# Substitutions in a minibinder against a DUF4367 protein

The target was a DUF4367 domain-containing protein from Burkholderia.

Target sequence: MSDFEFDISVDHAFDRSGGKAVLIKFSAPVVELNVYVSIVDVGKIIHFGRRGSDYALVGESANSSVHWKREDGDVYVLVGEDQEVWDFSIVINDDLLDQVISEIENLP

Starting binder sequence: MEVEYDPDENIATLILDDDVKVEFPLRDRGEFALSDDGDNPTLARYEKNEDGKYILYIQKGDKVYRYELN

Modelled complex:
Amino acid sequence: MSDFEFDISVDHAFDRSGGKAVLIKFSAPVVELNVYVSIVDVGKIIHFGRRGSDYALVGESANSSVHWKREDGDVYVLVGEDQEVWDFSIVINDDLLDQVISEIENLP
Amino acid sequence: MEVEYDPDENIATLILDDDVKVEFPLRDRGEFALSDDGDNPTLARYEKNEDGKYILYIQKGDKVYRYELN
């Protein structure tokens, strides 16, 4: 088990419209990326995590869209208007993403 | 905490504790939140100075980290 990557957590939450969502949190000393995924869109991130696609537009962080991209064995979580014009990204791997998906599926 | 700069791709990479990376594609300037931490968000801001070098600022609360990119 790796202790040198982002810490992750998944919890029940509500989106900006007050609808049911999950909150995916990636944490490090100076970085905390909070991704809210509406419950109706959870299937999209699971599909991406199970390698059904190499790109997904799923979730929001603050007031920005979140894009998920798999490239050359790395997973990028991009925050911005689109996958070509983004503000920043975090770089994770499929092992961490598998943990995120497992936590989503195991939410009560 | 280290910052690497790729002048060919014009991307800065913030490296935290060995394996944690945040990438910033650089334009003339930019400003965005790295965290939504309620009353104490972490903010990133960058701009070119008069010498054409990028300066990256990371602000968390009262602390400001400054990196000059070459």
């Amino acid at each position: 088990m790796s202790d040198f990557e982002f810490d992750i957590s998944v919890d029940h939450a509500f989106d900006r419209s007050g609808g049911k969502a999950v909150l995916i949190k990636f944490s490090a000393p100076v970085v905390e990326l909070n991704v809210y995924v509406s419950i109706v869109d959870v299937g999209k991130i699971i599909h991406f995590g199970r390698r059904g696609s190499d790109y997904a537009l799923v979730g929001e962080s603050a007031n920005s869209s979140v894009h998920w991209k798999r490239e050359d064995g790395d997973v990028y979580v991009l925050v911005g208007e689109d996958q070509e014009v983004w503000d920043f990204s975090i770089v994770i791997n499929d092992d961490l993403l598998d943990q995120v998906i497992s936590e989503i599926e195991n939410l009560p | 905490m280290e910052v690497e700069y790729d002048p060919d791709e014009n991307i800065a990479t913030l490296i935290l504790d060995d394996d944690v990376k945040v990438e910033f594609p650089l334009r003339d300037r930019g400003e965005f939140a790295l965290s939504d931490d309620g009353d104490n968000p972490t903010l990133a801001r960058y701009e070119k100075n008069e010498d054409g070098k990028y300066i990256l600022y990371i602000q968390k609360g009262d602390k400001v980290y400054r990196y000059e990119l070459n």

All structures and outcomes described here are computed predictions, and none has been checked in the laboratory.

Step 1. Three substitutions were made in the binder: aspartate 18 to serine, lysine 21 to glutamate and proline 25 to asparagine. The starting design had no reliable placement on the target, so their original contacts were unknown. The variant scored above the start and became the current lead. Its third strand paired with the target, with backbone hydrogen bonds from Glu21 to target Val91 and from Asn25 to target Asp87. Asn25 also hydrogen-bonded to the backbone of target Trp86, while Ser18 made no lasting contact. Proline lacks a backbone amide hydrogen, so replacing it may have allowed the pairing, although that change was not isolated.

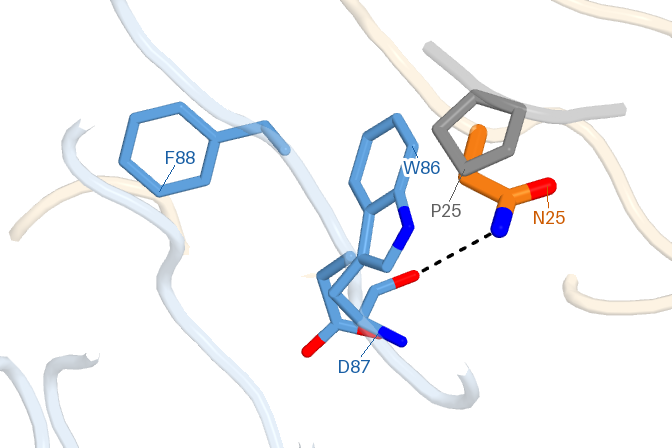
Proline 25 to asparagine, with the old side chain gray, the new one orange, and target Trp86, Asp87 and Phe88 blue. The close-ups each come from a single predicted structure, whose polar contacts are dashed; the text goes by what most predictions agree on, which may be fewer bonds.

Step 2. Binder arginine 27, which grazed target Glu84, went to glutamine, and phenylalanine 32, which rested on target Asp87, went to serine. The result scored about level with the current lead and was not kept. Gln27 only brushed target Trp86, and Ser32 hardly reached target Asp87. Neither original side chain seemed essential at this stage.

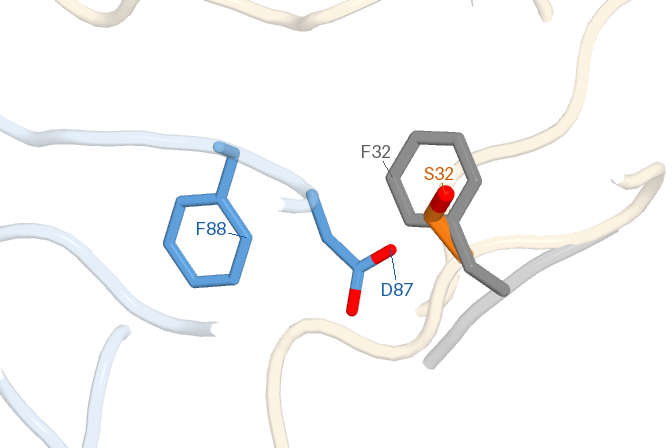
Phenylalanine 32 to serine, beside target Asp87 and Phe88.

Step 3. This step changed binder isoleucine 11 to valine, leucine 16 to valine and alanine 33 to leucine. Ile11 had lain against target Trp86, Leu16 had lightly touched target Phe4, Phe6, Ala28 and Val30, and Ala33 had grazed target Phe88. The combination scored below the current lead. Val11 kept its contact, Val16 settled on target Val30 and Leu33 found no steady partner. The binder shifted, losing contacts with target Asn34 and Tyr36 while gaining others, so the altered side-chain sizes may have favored a poorer seating.

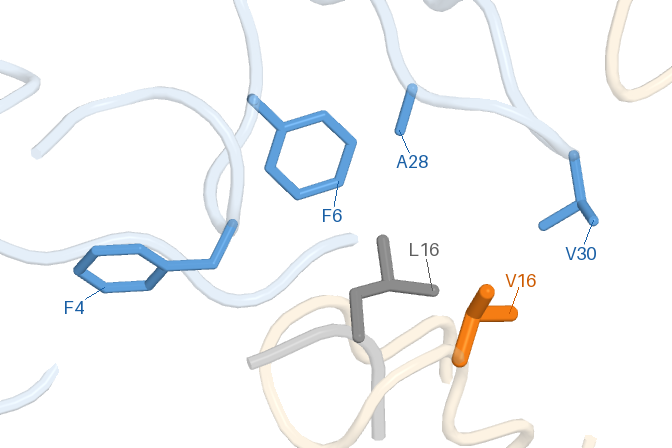
Leucine 16 to valine, near target Phe4, Phe6, Ala28 and Val30.

Step 4. The binder's glutamate 21 went to threonine, glutamate 23 to arginine and threonine 42 to tyrosine. Glu21 had paired with target Val91, and Glu23 had bonded to target Ser89 while lying against Trp86 and Val91. Thr42 had touched target Val31 and hydrogen-bonded to the backbone of target Glu32. Scoring below the current lead, the variant could no longer be placed reliably. A tyrosine may have been too large for the threonine's site, but either change in the third strand could also have been responsible.

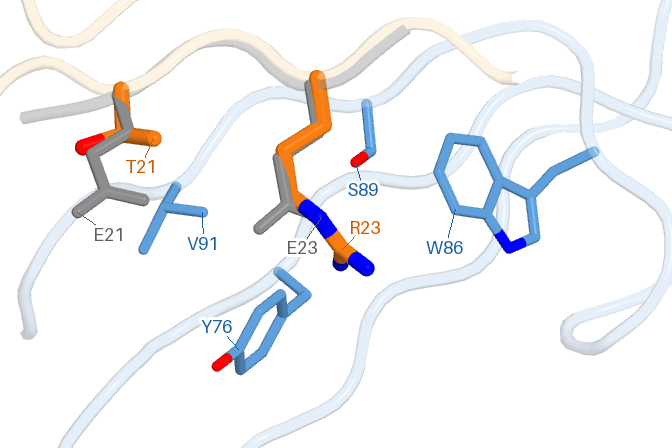
Glutamate 23 to arginine and glutamate 21 to threonine, with target Tyr76, Trp86, Ser89 and Val91.

Step 5. Binder asparagine 25, which bonded to target Trp86 and Asp87, was changed to methionine, and threonine 42, which met target Val31 and Glu32, to valine. This pair scored far below the current lead, and no dependable complex emerged. Both substitutions removed polar groups that had hydrogen-bonded to the target's backbone, suggesting that at least one of those bonds helped to position the binder.

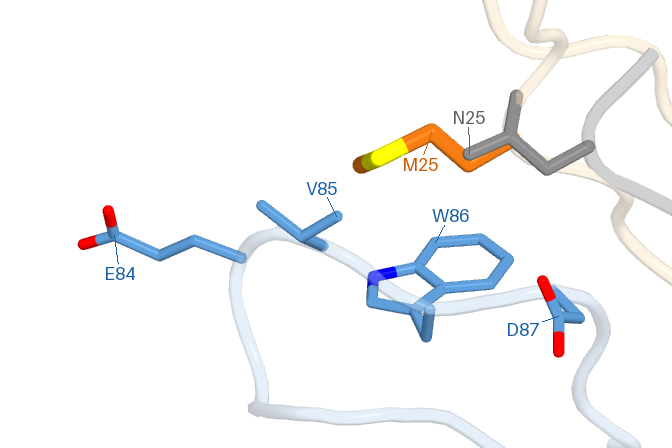
Asparagine 25 to methionine, with target Glu84, Val85, Trp86 and Asp87.

Step 6. Next came aspartate 17 to serine and glutamate 23 to glutamine. Binder Asp17 had sat near the similarly charged target Glu5, and binder Glu23 had contacted target Trp86, Ser89 and Val91. The design scored above the current lead and replaced it. Ser17 had no regular contact and Gln23 kept the glutamate's partners, while some packing on target Val31 and Val91 was lost elsewhere. Relief of charge repulsion was a plausible cause, as was a neutral side chain beside the target's nonpolar residues.

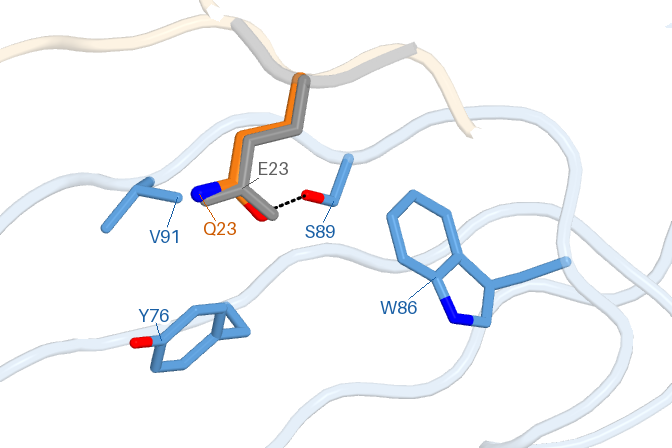
Glutamate 23 to glutamine, among target Tyr76, Trp86, Ser89 and Val91.

Step 7. Valine 20 to proline was combined with leucine 34 to methionine. Binder Val20 had nestled against target Phe6 and Ile92, and binder Leu34 against target Val31 and Phe88. The variant scored far below the current lead. Met34 retained that packing and added hydrogen bonds through its backbone to target Asn34 and Ser61, but Pro20 merely skimmed target Val91. Proline was the likelier cause, since it gave up hydrophobic contacts and generally fits poorly within a strand.

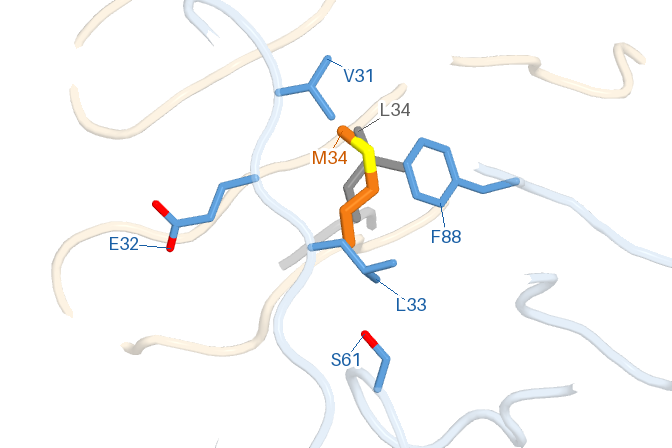
Leucine 34 to methionine, with target Val31, Leu33, Ser61 and Phe88.

Step 8. The substitutions were leucine 16 to phenylalanine, glutamate 21 to arginine and arginine 29 to glutamate. In the binder, Leu16 had brushed target Phe4, Phe6, Ala28 and Val31, Glu21 had paired with target Val91, and Arg29 had formed a salt bridge with target Asp87. The variant scored on a par with the current lead, which stayed. Phe16 pressed against target Phe6, Ala28, Val30 and Val31, and Arg21 kept the pairing while forming a salt bridge with target Asp74. Glu29 lost touch with the target, so gains and losses may have cancelled.

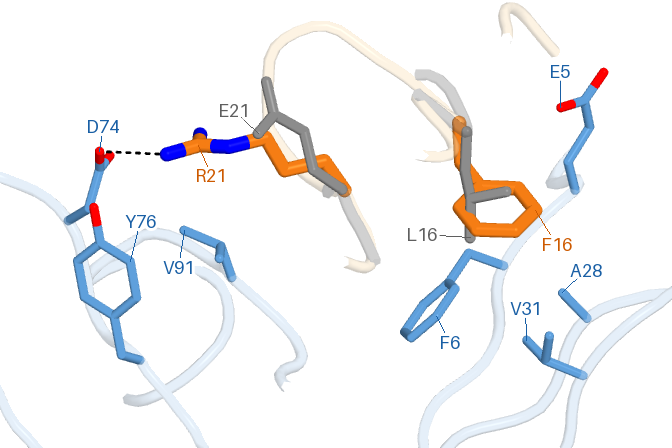
Leucine 16 to phenylalanine and glutamate 21 to arginine, with target Phe6, Ala28, Val31, Asp74 and Val91.

Step 9. Binder leucine 14 went to phenylalanine, aspartate 36 to glutamate and tyrosine 65 to phenylalanine. Leu14 had grazed target Val30, Tyr65 had rested on it, and Asp36 had touched target Ala62 and formed a salt bridge with target Arg16. The score hardly moved, and the current lead was retained. Both phenylalanines reproduced the earlier contacts, so the hydroxyl of Tyr65 appeared dispensable. Glu36 lost the salt bridge, perhaps offset by new contacts elsewhere with target Asn34 and Val91.

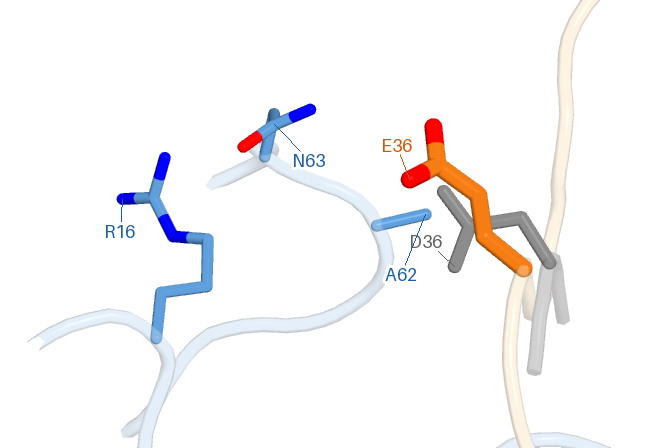
Aspartate 36 to glutamate, near target Arg16, Ala62 and Asn63.

Step 10. Binder phenylalanine 32, lying on target Asp87 and Phe88, was changed to leucine, and aspartate 36, next to target Arg16 and Ala62, to alanine. This design scored about even with the current lead and was set aside. Leu32 had no stable contact and Ala36 only faint ones, but binder Asp39 gained a salt bridge with target Lys25. The loop seemed able to trade one set of polar contacts for another.

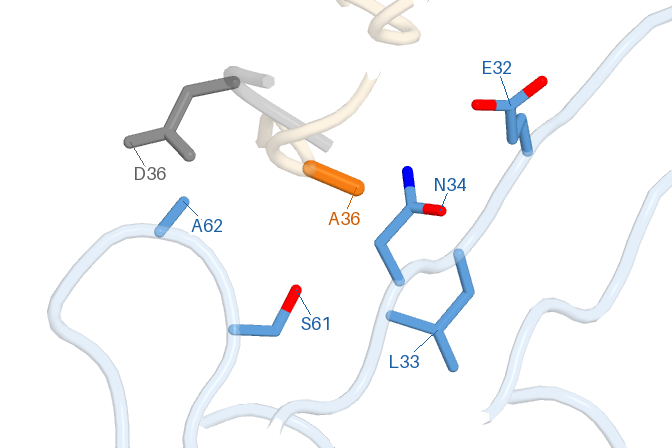
Aspartate 36 to alanine, with the old binder laid onto the new pose near target Glu32, Leu33, Ser61 and Ala62.

Step 11. In the binder's third strand, valine 22 and glutamine 23 were both changed to leucine. Val22 had touched target Val31, while Gln23 had lain against target Trp86 and Val91 and hydrogen-bonded to target Ser89. The pair scored above the current lead and was carried forward. Both leucines kept the packing, and Leu23 kept the backbone bond to target Ser89 while giving up the side-chain bond. Binder Leu16 now packed against target Phe6 and Val31, and binder Leu34 against target Leu33. A closer hydrophobic fit probably outweighed the lost hydrogen bonding.

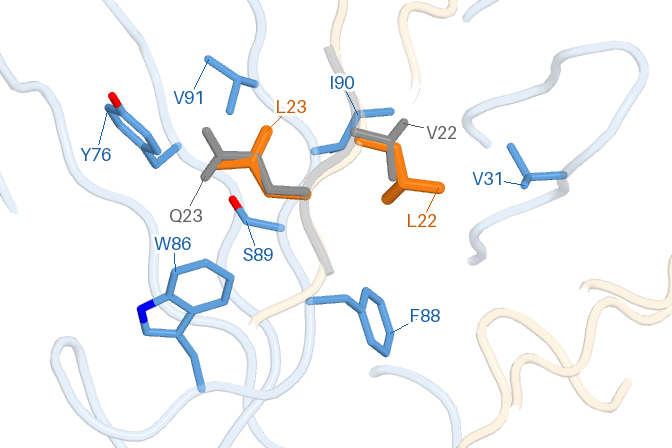
Glutamine 23 to leucine and valine 22 to leucine, with target Val31, Trp86, Ser89, Ile90 and Val91.

Step 12. Valine 20 to tryptophan was tried with leucine 34 to methionine. Binder Val20 had contacted target Phe6, Ile90 and Ile92, while binder Leu34 had touched target Val31, Leu33 and Phe88 and bonded to target Asn34 and Ser61. The result scored below the current lead. Trp20 additionally reached target Ala28 and Val31, but binder Leu16 lost its packing there and on target Phe6. Met34 kept only target Val31 and Phe88. The large ring may have displaced its neighbor, though the methionine's losses could also have mattered.

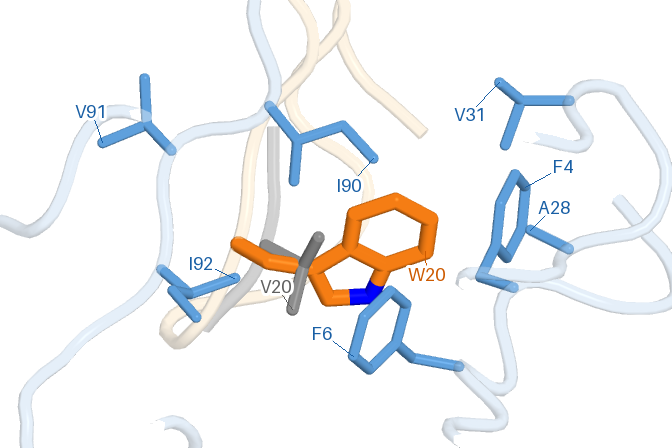
Valine 20 to tryptophan, among target Phe6, Ala28, Val31, Ile90 and Ile92.

Step 13. Binder leucine 23, which spanned target Trp86 and Val91, went to valine, and arginine 27, which skimmed target Val85 and Trp86, went to tyrosine. Together they scored far below the current lead. Val23 kept its backbone pairing and its contact with target Trp86 but no longer reached Val91, and Tyr27 bonded to the backbone of target Trp86. Packing on target Ala28, Val30 and Ile90 also thinned. Valine may have been too short, although its effect could not be separated from the tyrosine's.

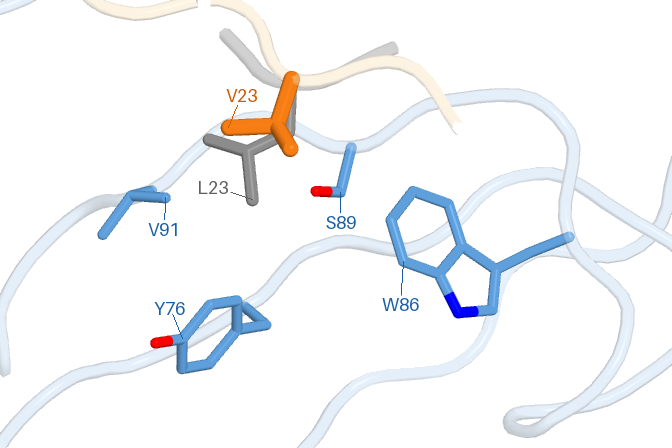
Leucine 23 to valine, with target Tyr76, Trp86, Ser89 and Val91.

Step 14. This step paired leucine 23 to tyrosine with lysine 60 to glutamine. Binder Leu23 had covered target Trp86 and Val91, and binder Lys60 had stretched along target Val30 and Val31, hydrogen-bonding to the backbone of target Ala28. The variant scored far below the current lead. Tyr23 held the leucine's contacts, but Gln60 disengaged and the binder shifted, picking up contacts with target Phe4. Loss of the lysine's anchoring was one reasonable explanation, and the tyrosine's bulk another.

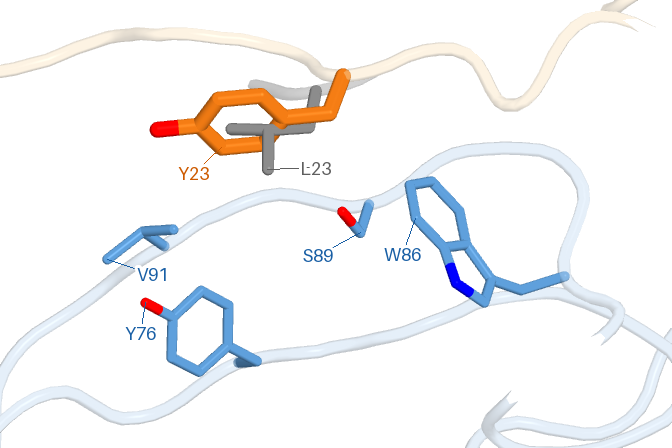
Leucine 23 to tyrosine, beside target Tyr76, Trp86, Ser89 and Val91.

Step 15. The binder's leucine 16, against target Phe6, Ala28 and Val31, was changed to glutamine, and its phenylalanine 24, against target Phe88, to methionine. The score fell far below that of the current lead, and the binder's position became uncertain. A polar amide probably suited the nonpolar patch poorly, and removing the aromatic ring may have loosened the interface or the binder's own fold.

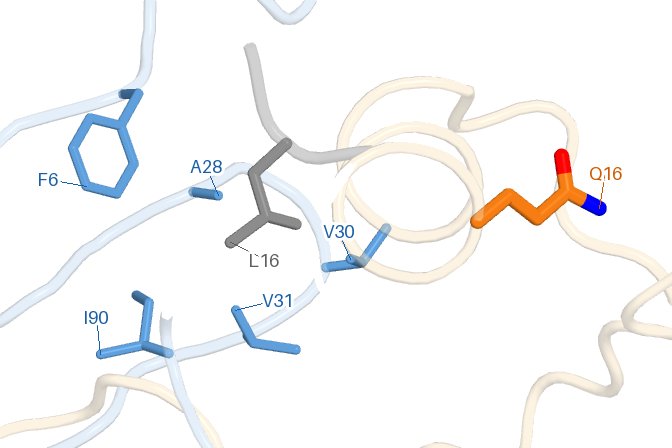
Leucine 16 to glutamine, laid onto the earlier design's pose near target Phe6, Ala28, Val30, Val31 and Ile90.

Step 16. Phenylalanine 32 to tyrosine came with glycine 38 to proline. Binder Phe32 had rested on target Asp87 and Phe88, while Gly38, in a binder loop, had no consistent contact. This design scored far above the current lead and took its place. Tyr32 kept the same partners and Pro38 stayed clear of the target, so their own contacts did not explain the gain. Elsewhere, binder Arg27 bonded to the backbone of target Trp86 and binder Ser35 to target Glu32 and Asn34, while binder Leu34 lost some contacts. Proline may have stiffened the loop in a useful shape, but neither substitution was tested alone.

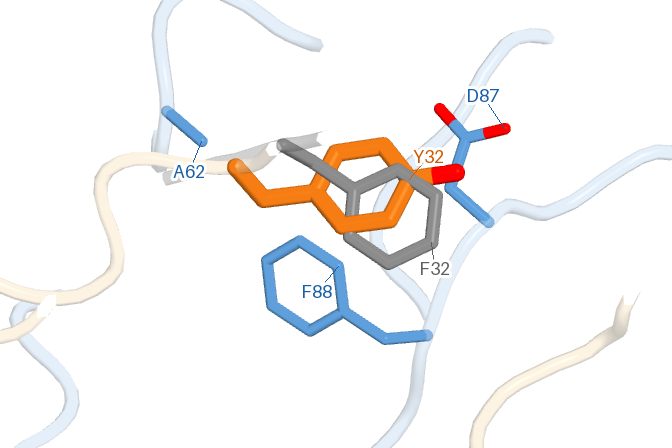
Phenylalanine 32 to tyrosine, with target Ala62, Asp87 and Phe88.

Step 17. Binder glutamate 2, which had no steady partner on the target, went to alanine, and leucine 23, on target Trp86 and Val91, to methionine. The variant scored much the same as the current lead and was not adopted. Ala2 remained out of contact, and Met23 preserved both the packing and the backbone bond to target Ser89. A flexible hydrophobic side chain of sufficient reach apparently served as well as leucine.

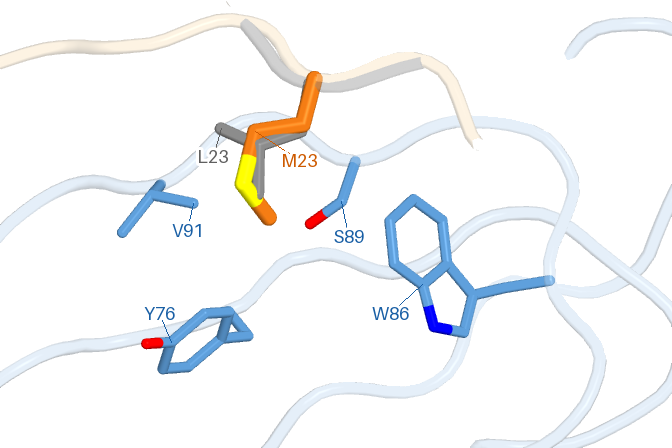
Leucine 23 to methionine, among target Tyr76, Trp86, Ser89 and Val91.

Step 18. The substitutions were leucine 22 to histidine and arginine 27 to tyrosine. Binder Leu22 had sat against target Val31 and Ile90, while binder Arg27 had bonded to the backbone of target Trp86 and formed a salt bridge with target Asp87. The design scored far below the current lead and had no trustworthy placement. Histidine probably brought unwelcome polarity to a hydrophobic site, and tyrosine could not supply the salt bridge, so either may have contributed.

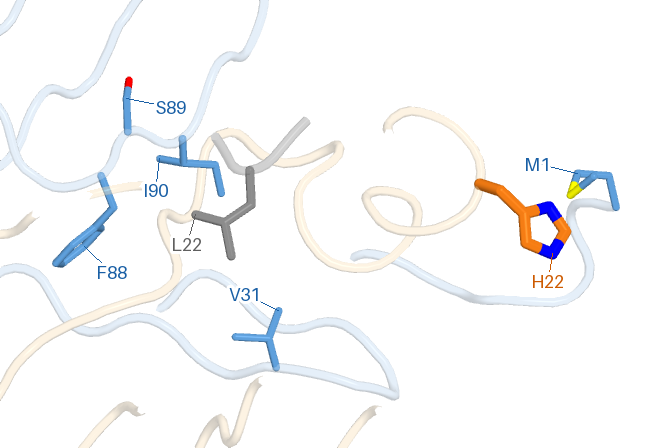
Leucine 22 to histidine, laid onto the earlier design's pose near target Val31, Phe88, Ser89 and Ile90.

The best design was the one from step 16, which also carried the substitutions of steps 1, 6 and 11. It scored far above the start, and its interface was predicted with confidence.

Final binder sequence: MEVEYDPDENIATLILSSDVELLFNLRDRGEYALSDDPDNPTLARYEKNEDGKYILYIQKGDKVYRYELN

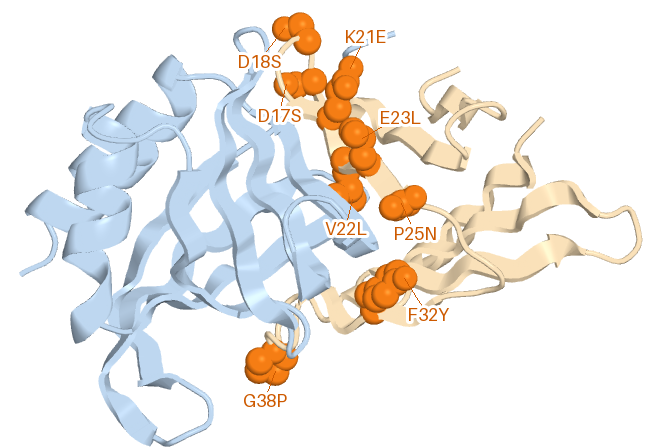
The whole final complex, with the target pale blue, the binder pale orange and the side chains that differ from the start as orange spheres.

The predictions favored a binder strand whose positions 21, 23 and 25 paired, backbone to backbone, with target Val91, Ser89 and Asp87. Around it they favored hydrophobic side chains: binder Leu16, Val20 and Leu22 against the patch of target Phe6, Ala28, Val31, Ile90 and Ile92, binder Phe24 and Leu34 against target Phe88, and leucine or methionine at 23 across target Trp86 and Val91. Polar side chains at binder Asn25, Arg27, Thr42 and Lys60 supplied hydrogen bonds to the target's backbone. Binder Tyr32 and Pro38 were favored as a pair, as were neutral residues at 17 and 23, while position 36 tolerated change.

The predictions argued against proline in the pairing strand, polar residues at binder positions 16 and 22, tryptophan at 20, valine or tyrosine at 23, tyrosine at 27, methionine at 34, and loss of the hydrogen bonds at 25, 42 and 60. Each of these cautions came from substitutions made in combination, so the blame on any single one remained an inference.